Interviewer: What is the target?

Designer: It is a MarR-family transcriptional regulator from Burkholderiaceae, and the sequence used may represent just one domain of the protein.

Interviewer: The target reads: MTSRKPSSKSKKSPNTAMRRFDLEHFVPYRLLRITTRITAIASRRYAENLGITIPESRVINVLASKGPMSTFQIADNTGMDRAKVSRATQRLTASGRLTRAVNENDKRLILLTLTDSGWTLYQRLLEILEHFEREIADAIHTDGTEQLLKLIGKLDHAFETFPVDDEPE

The starting design, a minibinder of 86 residues, reads: QTMEERLEAIRNIPKPEVKQAKFNTFEDDLADAEAQAKKEMRRYLRRQAGPGAGSPAHRAKLEGALEKIRQYFKGLFDYARDKVFN

Predicted structure:
Amino acid sequence: MTSRKPSSKSKKSPNTAMRRFDLEHFVPYRLLRITTRITAIASRRYAENLGITIPESRVINVLASKGPMSTFQIADNTGMDRAKVSRATQRLTASGRLTRAVNENDKRLILLTLTDSGWTLYQRLLEILEHFEREIADAIHTDGTEQLLKLIGKLDHAFETFPVDDEPE
Amino acid sequence: QTMEERLEAIRNIPKPEVKQAKFNTFEDDLADAEAQAKKEMRRYLRRQAGPGAGSPAHRAKLEGALEKIRQYFKGLFDYARDKVFN
């Protein structure tokens, strides 16, 4: 009486043809990571020193720079979605940093403008931004900053012409 | 960092204005998550409906689904506020 053991040999090929994408040298990934880090730093500094969120800081910045605006104009100028603008402006109004003004050319149009308290907050925000600029200059020097801004500008321009496959909302 | 860990960290902030700003940031993040969930639901139901997208039946189904999403997130907003300020 004989028994046979089945002979089974499985070859496992090494996966030597598999490619890996090198994200550390992919500029869009590097920009995303830096933006994420900047956002975390800014969020902490704004909360701890000013008691505001990043969306609120963007509203303050655009009103200080470009004058009174409607919430539509704020959204358009900041790139923030309208719900986020609405929450930020409501919080700033409730804390006395914004007030309503009537547009002399169209009295149905409600413009938001900085109060004295809002302007004081803006000056403190500028101090934080200027400190951040000095930290960047310490890290990559003034000439490095100038070259980086130039390259970012070139990319920004190029991206305006890139095709996108947008889907309806 | 988990939602619970984040809320606990905010709860333990001693300065009220800093605590409020951190909570407001959390609320903005949660509102963004709700908006994204609604966007994905609209996309899913549109694909499911195909040529029937825009019909009264599709709109009723969409409105029901979006209301369920809203109710879920309302619960999260209420929980988060209670966790941080109580």
């Amino acid at each position: 009486m004989t028994s046979r053991k089945p002979s089974s040999k499985s070859k496992k090929s090494p996966n030597t043809a598999m490619r890996r994408f090198d994200l550390e040298h992919f500029v869009p990934y590097r920009l995303l990571r830096i933006t994420t880090r900047i956002t975390a730093i800014a969020s902490r500094r704004y909360a701890e020193n000013l008691g505001i969120t990043i969306p609120e800081s963007r509203v303050i910045n655009v009103l200080a720079s470009k004058g009174p605006m409607s919430t539509f104009q704020i959204a358009d100028n900041t790139g923030m979605d309208r719900a986020k603008v609405s929450r930020a402006t409501q919080r700033l109004t409730a804390s006395g940093r914004l007030t309503r003004a009537v547009n002399e050319n169209d009295k149905r149009l409600i413009l938001l403008t900085l109060t004295d308290s809002g302007w004081t907050l803006y000056q403190r925000l500028l101090e934080i931004l200027e400190h951040f600029e000095r930290e960047i200059a310490d890290a990559i020097h003034t000439d490095g900053t100038e070259q980086l801004l130039k390259l970012i500008g070139k990319l920004d321009h190029a991206f305006e012409t890139f095709p996108v496959d947008d889907e309806p909302e | 960092q988990t939602m619970e860990e984040r809320l606990e960290a905010i709860r333990n902030i001693p300065k009220p204005e800093v605590k409020q700003a951190k909570f407001n940031t959390f609320e903005d993040d949660l509102a963004d998550a709700e908006a994204q969930a609604k966007k994905e639901m609209r996309r899913y139901l549109r694909r499911q409906a195909g040529p029937g997208a825009g019909s009264p039946a599709h709109r009723a189904k969409l409105e029901g689904a979006l209301e369920k999403i809203r109710q879920y997130f309302k619960g999260l907003f209420d929980y988060a506020r209670d966790k941080v300020f109580n």

Where is the site?

Designer: One part is formed by the target's helical residues Ser43, Arg44, Ala47, Glu48, Pro55 and Glu56, with Gly51, Ile52 and Thr53 in a loop. The other holds Asp81, also in a loop, and the positively charged helical residues Lys84, Arg87 and Arg91. The binder faces the site with its second helix. All the structures and binding effects we discuss are computed, not measured.

Interviewer: The first candidate is D32I. How does it fare?

Designer: It brings a large predicted loss. The binder's Asp32, on the second helix, forms a salt bridge with the target's Lys84, though it also lies near the like charge of the target's Asp81. With isoleucine, the binder cannot be placed reliably, so there are no new contacts to read. I infer that the salt bridge is worth more than relief from the repulsion, and that a hydrocarbon side chain suits this charged spot poorly.

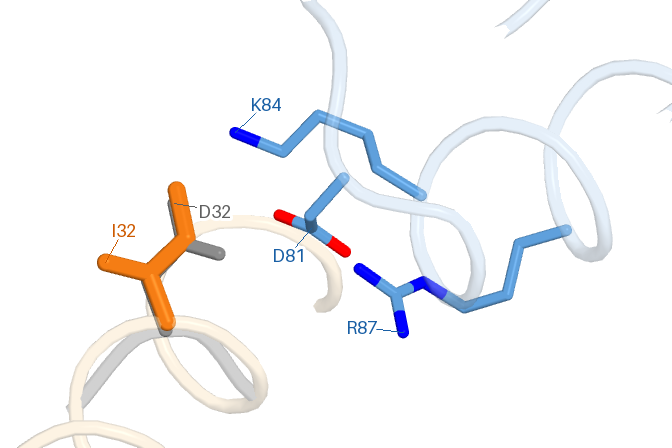
D32I laid onto the earlier design's pose near the target's Asp81, Lys84 and Arg87, with the old side chain gray, the new one orange and target residues blue. Only one of the repeated predictions is pictured each time, with dashes for its possible hydrogen bonds; the text counts only contacts that most of the models share.

Interviewer: What about E17R/D32Y?

Designer: That is computed to be strongly unfavorable, again with no dependable pose. The binder's Glu17, on the second helix, only grazes the target's Gly51, and arginine reverses its charge. Tyrosine at 32 has a polar hydroxyl but no negative charge to offer the target's Lys84. The result fits a need for the aspartate, although the changes cannot be separated.

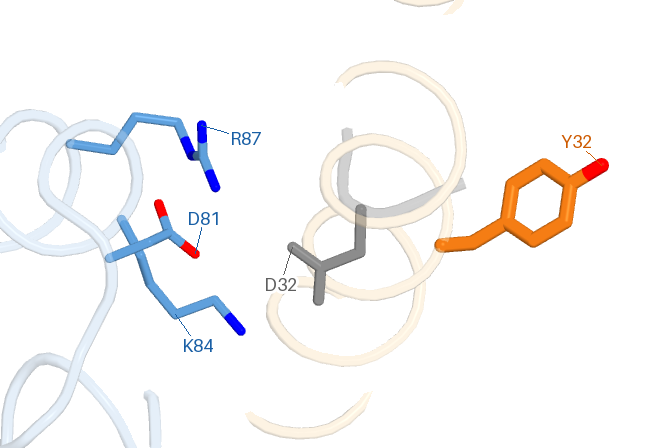
D32Y laid onto the earlier design's pose, with the target's Asp81, Lys84 and Arg87.

Interviewer: And F77R/D82N?

Designer: The prediction is essentially unchanged. Both positions are on the binder's third helix, and neither keeps up a contact with the target before or after. Trading an aromatic ring for a positive charge and an acid for an amide seems to matter little there. The starting sequence remains the working design.

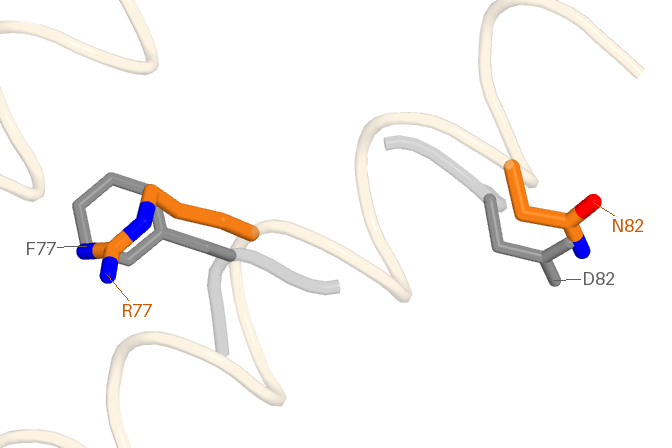
F77R/D82N, with no target residue near enough to draw.

Interviewer: What happens with I13T/Y72E?

Designer: There is a predicted gain, and this becomes the working design. The binder's Ile13 is in a loop and its Tyr72 in the third helix, and neither they nor their more polar replacements engage the target steadily. Elsewhere, the binder's Lys22 leaves the target's Ala47 and forms a salt bridge with the target's Glu48. That may contribute, but the contacts don't show how either change would cause it.

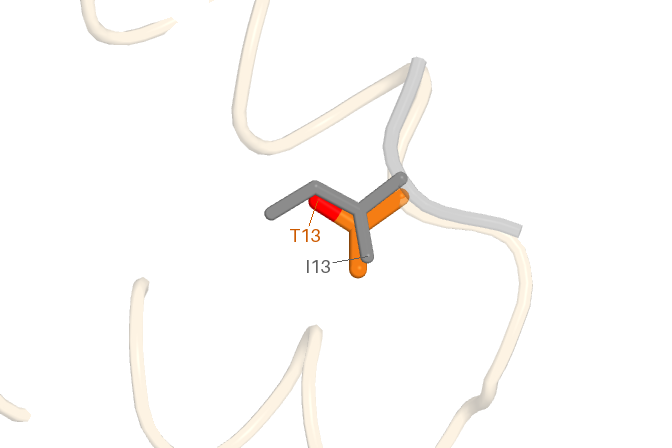
I13T, with no target residue within drawing range.

Interviewer: How does K22Y do on that background?

Designer: It is computed to be favorable and is carried forward. At this position on the second helix, lysine's salt bridge gives way to a tyrosine that rests against the target's Ala47 and Glu48 and hydrogen bonds to Glu48. Tyrosine plausibly serves both needs of the patch, with a ring to cover nonpolar surface and a hydroxyl for polar pairing. The gain comes even though the binder's Glu27 loses its salt bridge with the target's Arg91.

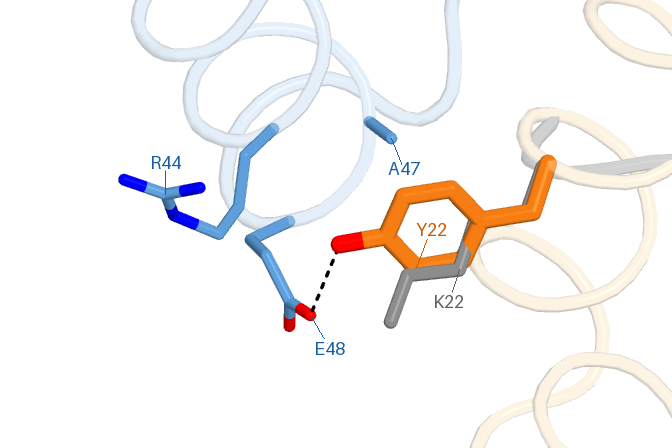
K22Y beside the target's Arg44, Ala47 and Glu48.

Interviewer: What is the outcome for Y22W/D28L?

Designer: A large predicted loss, with no trustworthy placement of the binder. Tryptophan is bulkier than the tyrosine that fits against the target's Ala47 and Glu48, and it lacks the hydroxyl. The binder's Asp28, further along the same helix, pairs with the target's Arg87 and Arg91, and leucine cannot make salt bridges. Either change could be responsible.

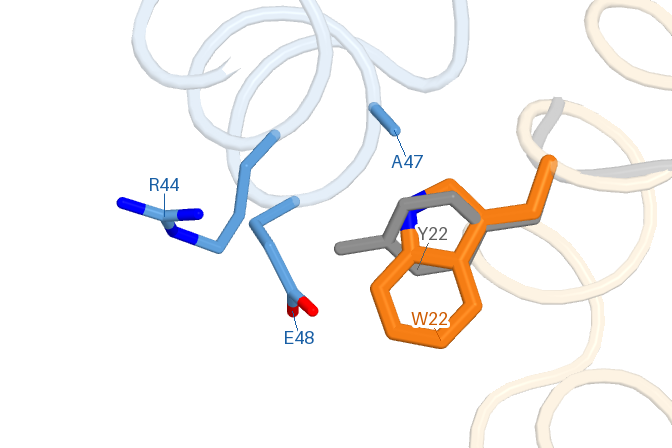
Y22W laid onto the earlier design's pose, with the target's Arg44, Ala47 and Glu48.

Interviewer: And A9D?

Designer: It is computed to be about neutral and is not kept. Position 9 is on the binder's first helix, where neither alanine nor aspartate has a lasting contact with the target. The added charge apparently has no partner to attract or repel.

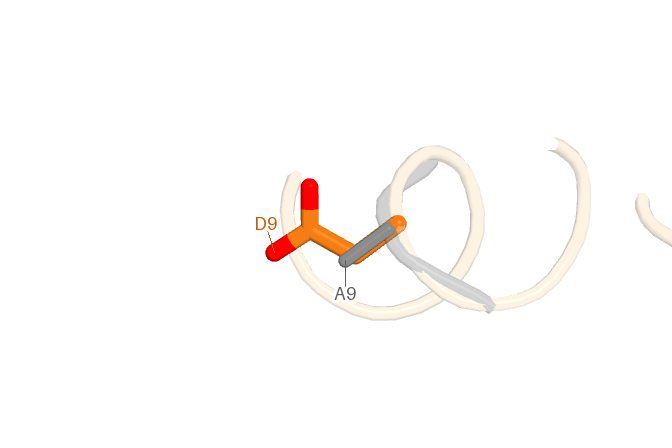
A9D, with no target residue close enough to show.

Interviewer: How about V18Y?

Designer: The predicted loss is large. The binder's Val18, on the second helix, nestles against the target's Ala47 and Glu48. Tyrosine still touches Glu48 and adds a hydrogen bond to its backbone, but the Ala47 contact goes. The binder's Lys39 also picks up a contact with the target's Glu169. My reading is that the new contacts cannot make up for the close fit of a compact nonpolar side chain.

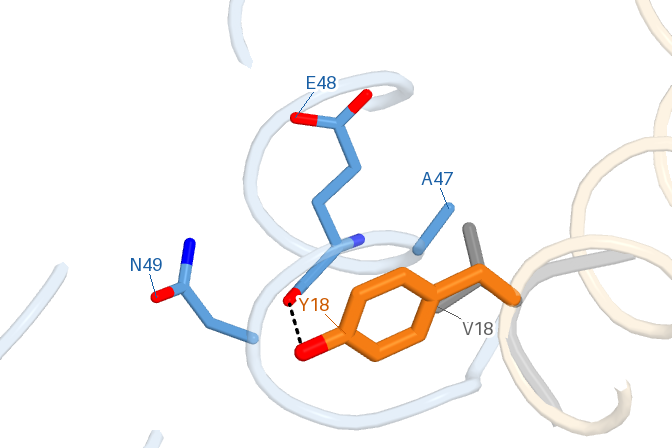
V18Y with the target's Ala47, Glu48 and Asn49.

Interviewer: What does E17K/N24P give?

Designer: It is computed to be very unfavorable, and the binding pose becomes uncertain. Lysine reverses the charge of the binder's Glu17, at the edge of the target's Gly51. The binder's Asn24 lies against the target's Arg91 from within the second helix. Proline lacks a backbone NH and often distorts helices, which makes it a reasonable suspect, but its effect is not isolated.

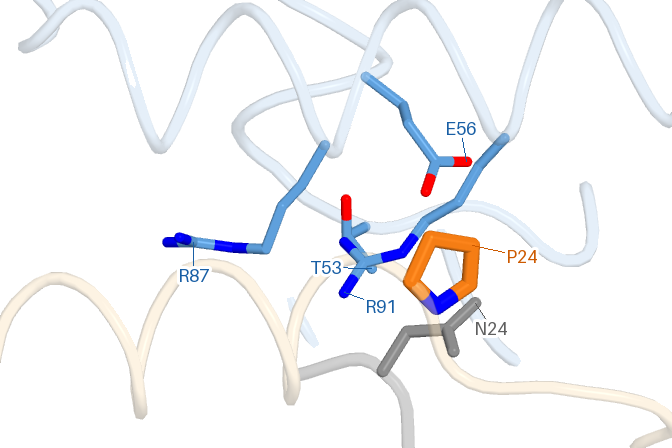
N24P laid onto the earlier design's pose, with the target's Thr53, Glu56, Arg87 and Arg91.

Interviewer: And V18T/E27K?

Designer: This candidate shows a large predicted loss. The binder's Thr18 keeps valine's contacts with the target's Ala47 and Glu48 and adds a hydrogen bond to the Ala47 backbone, while the binder's Tyr22 no longer lies snugly on Glu48. On the same helix, Glu27 only brushes the target's Arg91, and lysine has no steady contact at all. A positive charge near that arginine may hurt, as may a polar group at 18. As with V18Y, an extra hydrogen bond does not ensure a predicted gain.

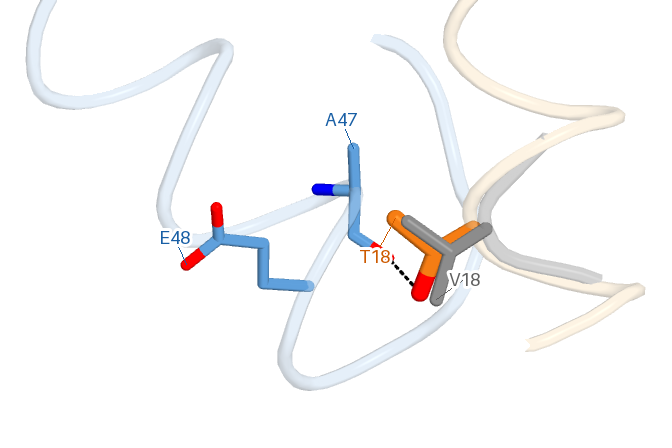
V18T with the target's Ala47 and Glu48.

Interviewer: What about Y22Q?

Designer: That is computed to be unfavorable. The binder's tyrosine covers the target's Ala47 and Glu48 and hydrogen bonds to the latter, whereas glutamine just skims Ala47. Glutamine can form hydrogen bonds in principle, but a flexible chain apparently cannot stand in for the ring here. As a single change, this is good evidence for tyrosine at 22.

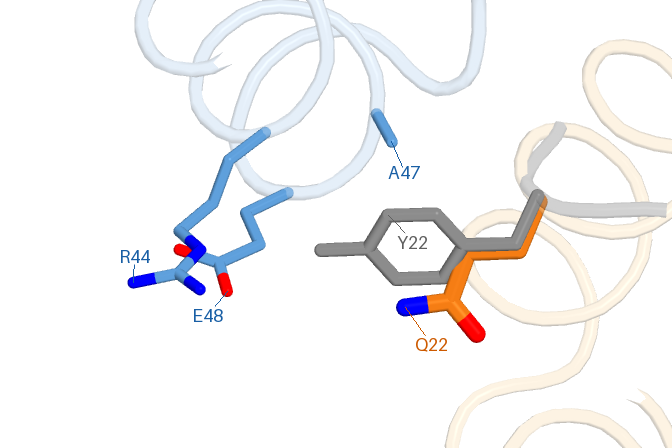
Y22Q near the target's Arg44, Ala47 and Glu48.

Interviewer: How does Y22W/N24Q turn out?

Designer: It gives a large predicted loss and no reliable pose. The binder gives up the tyrosine that bonds to the target's Glu48, and the residue next to the target's Arg91 grows by a methylene group. Asparagine to glutamine is chemically mild, so suspicion leans toward tryptophan's size and shape, though even a little extra length could crowd position 24.

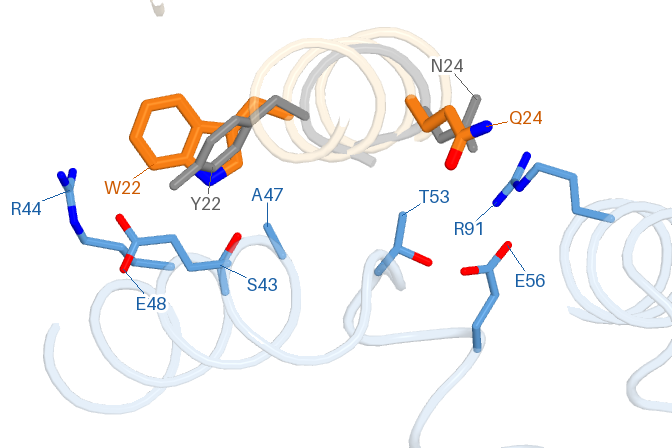
Y22W/N24Q with the target's Ser43, Arg44, Ala47, Glu48, Thr53, Glu56 and Arg91.

Interviewer: And E17I/D32T?

Designer: The result is a predicted loss. The binder's Ile17 makes fuller contact with the target's Gly51 than glutamate does. Thr32, however, replaces the salt bridge with only glancing contact to the target's Asp81 and Lys84, and the binder's Tyr22 loses its close fit on the target's Glu48. No candidate so far that removes Asp32 fares well, which suggests that its charge matters.

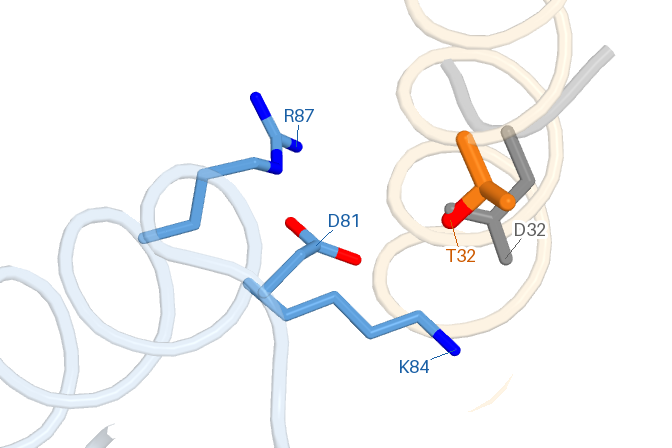
D32T with the target's Asp81, Lys84 and Arg87.

Interviewer: What comes of M41R/F77L?

Designer: It is computed to be favorable, so both changes join the working design. The binder's position 41, on the second helix, becomes positively charged, and position 77, on the third, becomes smaller but stays nonpolar. Neither holds a contact with the target before or after. The binder's Glu27 does regain its salt bridge with the target's Arg91. An indirect effect on how the helices sit is possible, but the contacts don't establish it or single out either change.

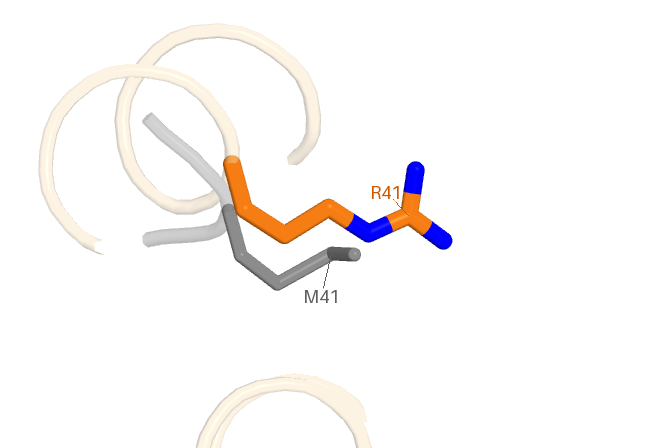
M41R, with no target residue near enough to appear.

Interviewer: And Y22W/D28Y?

Designer: A large loss is predicted, and the binder has no well-supported pose. Its Tyr22, bonded to the target's Glu48, is replaced, and a bulky neutral ring takes over from the Asp28 that pairs with the target's Arg87 and Arg91. Every candidate with Trp22 loses heavily, but each has a second change, and Asp28 is never replaced without it. Neither effect is known on its own.

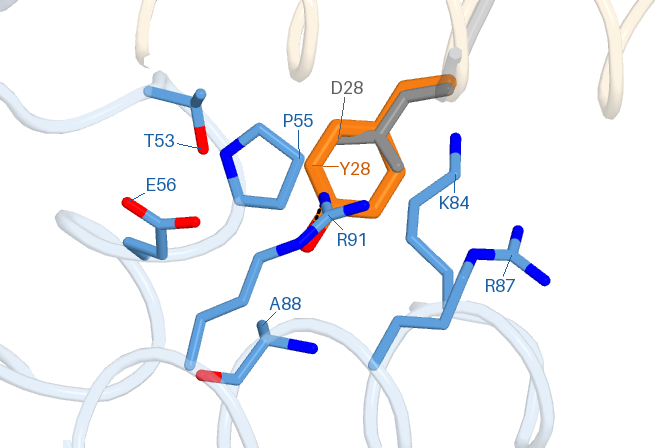
D28Y laid onto the earlier design's pose, with the target's Thr53, Pro55, Glu56, Lys84, Arg87, Ala88 and Arg91.

Interviewer: Which design comes out best overall?

Designer: The one carrying I13T/K22Y/M41R/Y72E/F77L. It shows a large predicted gain over the start, and its interface is modelled with confidence. Its sequence is: QTMEERLEAIRNTPKPEVKQAYFNTFEDDLADAEAQAKKERRRYLRRQAGPGAGSPAHRAKLEGALEKIRQEFKGLLDYARDKVFN

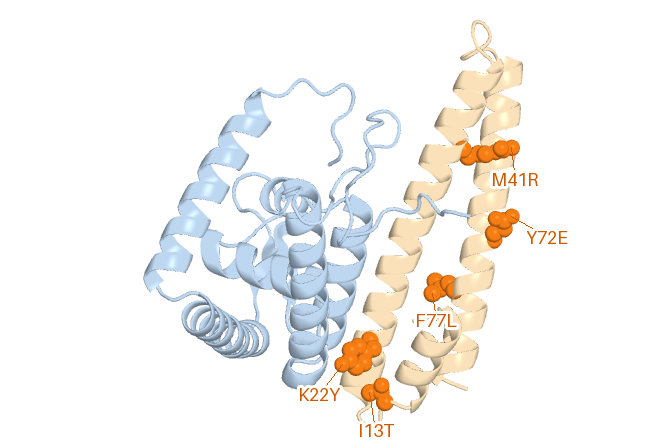
The whole final complex, with the target pale blue, the binder pale orange and the side chains that differ from the start as orange spheres.

Interviewer: So what does this target want from a binder?

Designer: The predictions favor a helix with close-fitting side chains on one part of the site and acids on the other. Against the target's Ala47 and Glu48, they favor compact, nonpolar Val18 and a tyrosine at 22 that both covers the surface and hydrogen bonds. The binder's small Ala21, never varied, fits against the target's Ala47, Gly51 and Ile52.

On the positive patch, the binder's Asn24 rests against the target's Arg91, Glu27 pairs with Arg91, Asp28 with Arg87 and Arg91, and Asp32 with Lys84. Among those acids, the evidence is most direct for Asp32, despite the target's Asp81 nearby.

The predictions argue against tyrosine at 18, glutamine at 22 and isoleucine at 32. With less certainty, because the changes come in pairs, they also discourage threonine at 18, tryptophan at 22, proline or glutamine at 24, a positive charge at 17 or 27, and uncharged replacements at 28 or 32. Changes away from the interface can bring predicted gains, but the favored designs all keep that row of acids.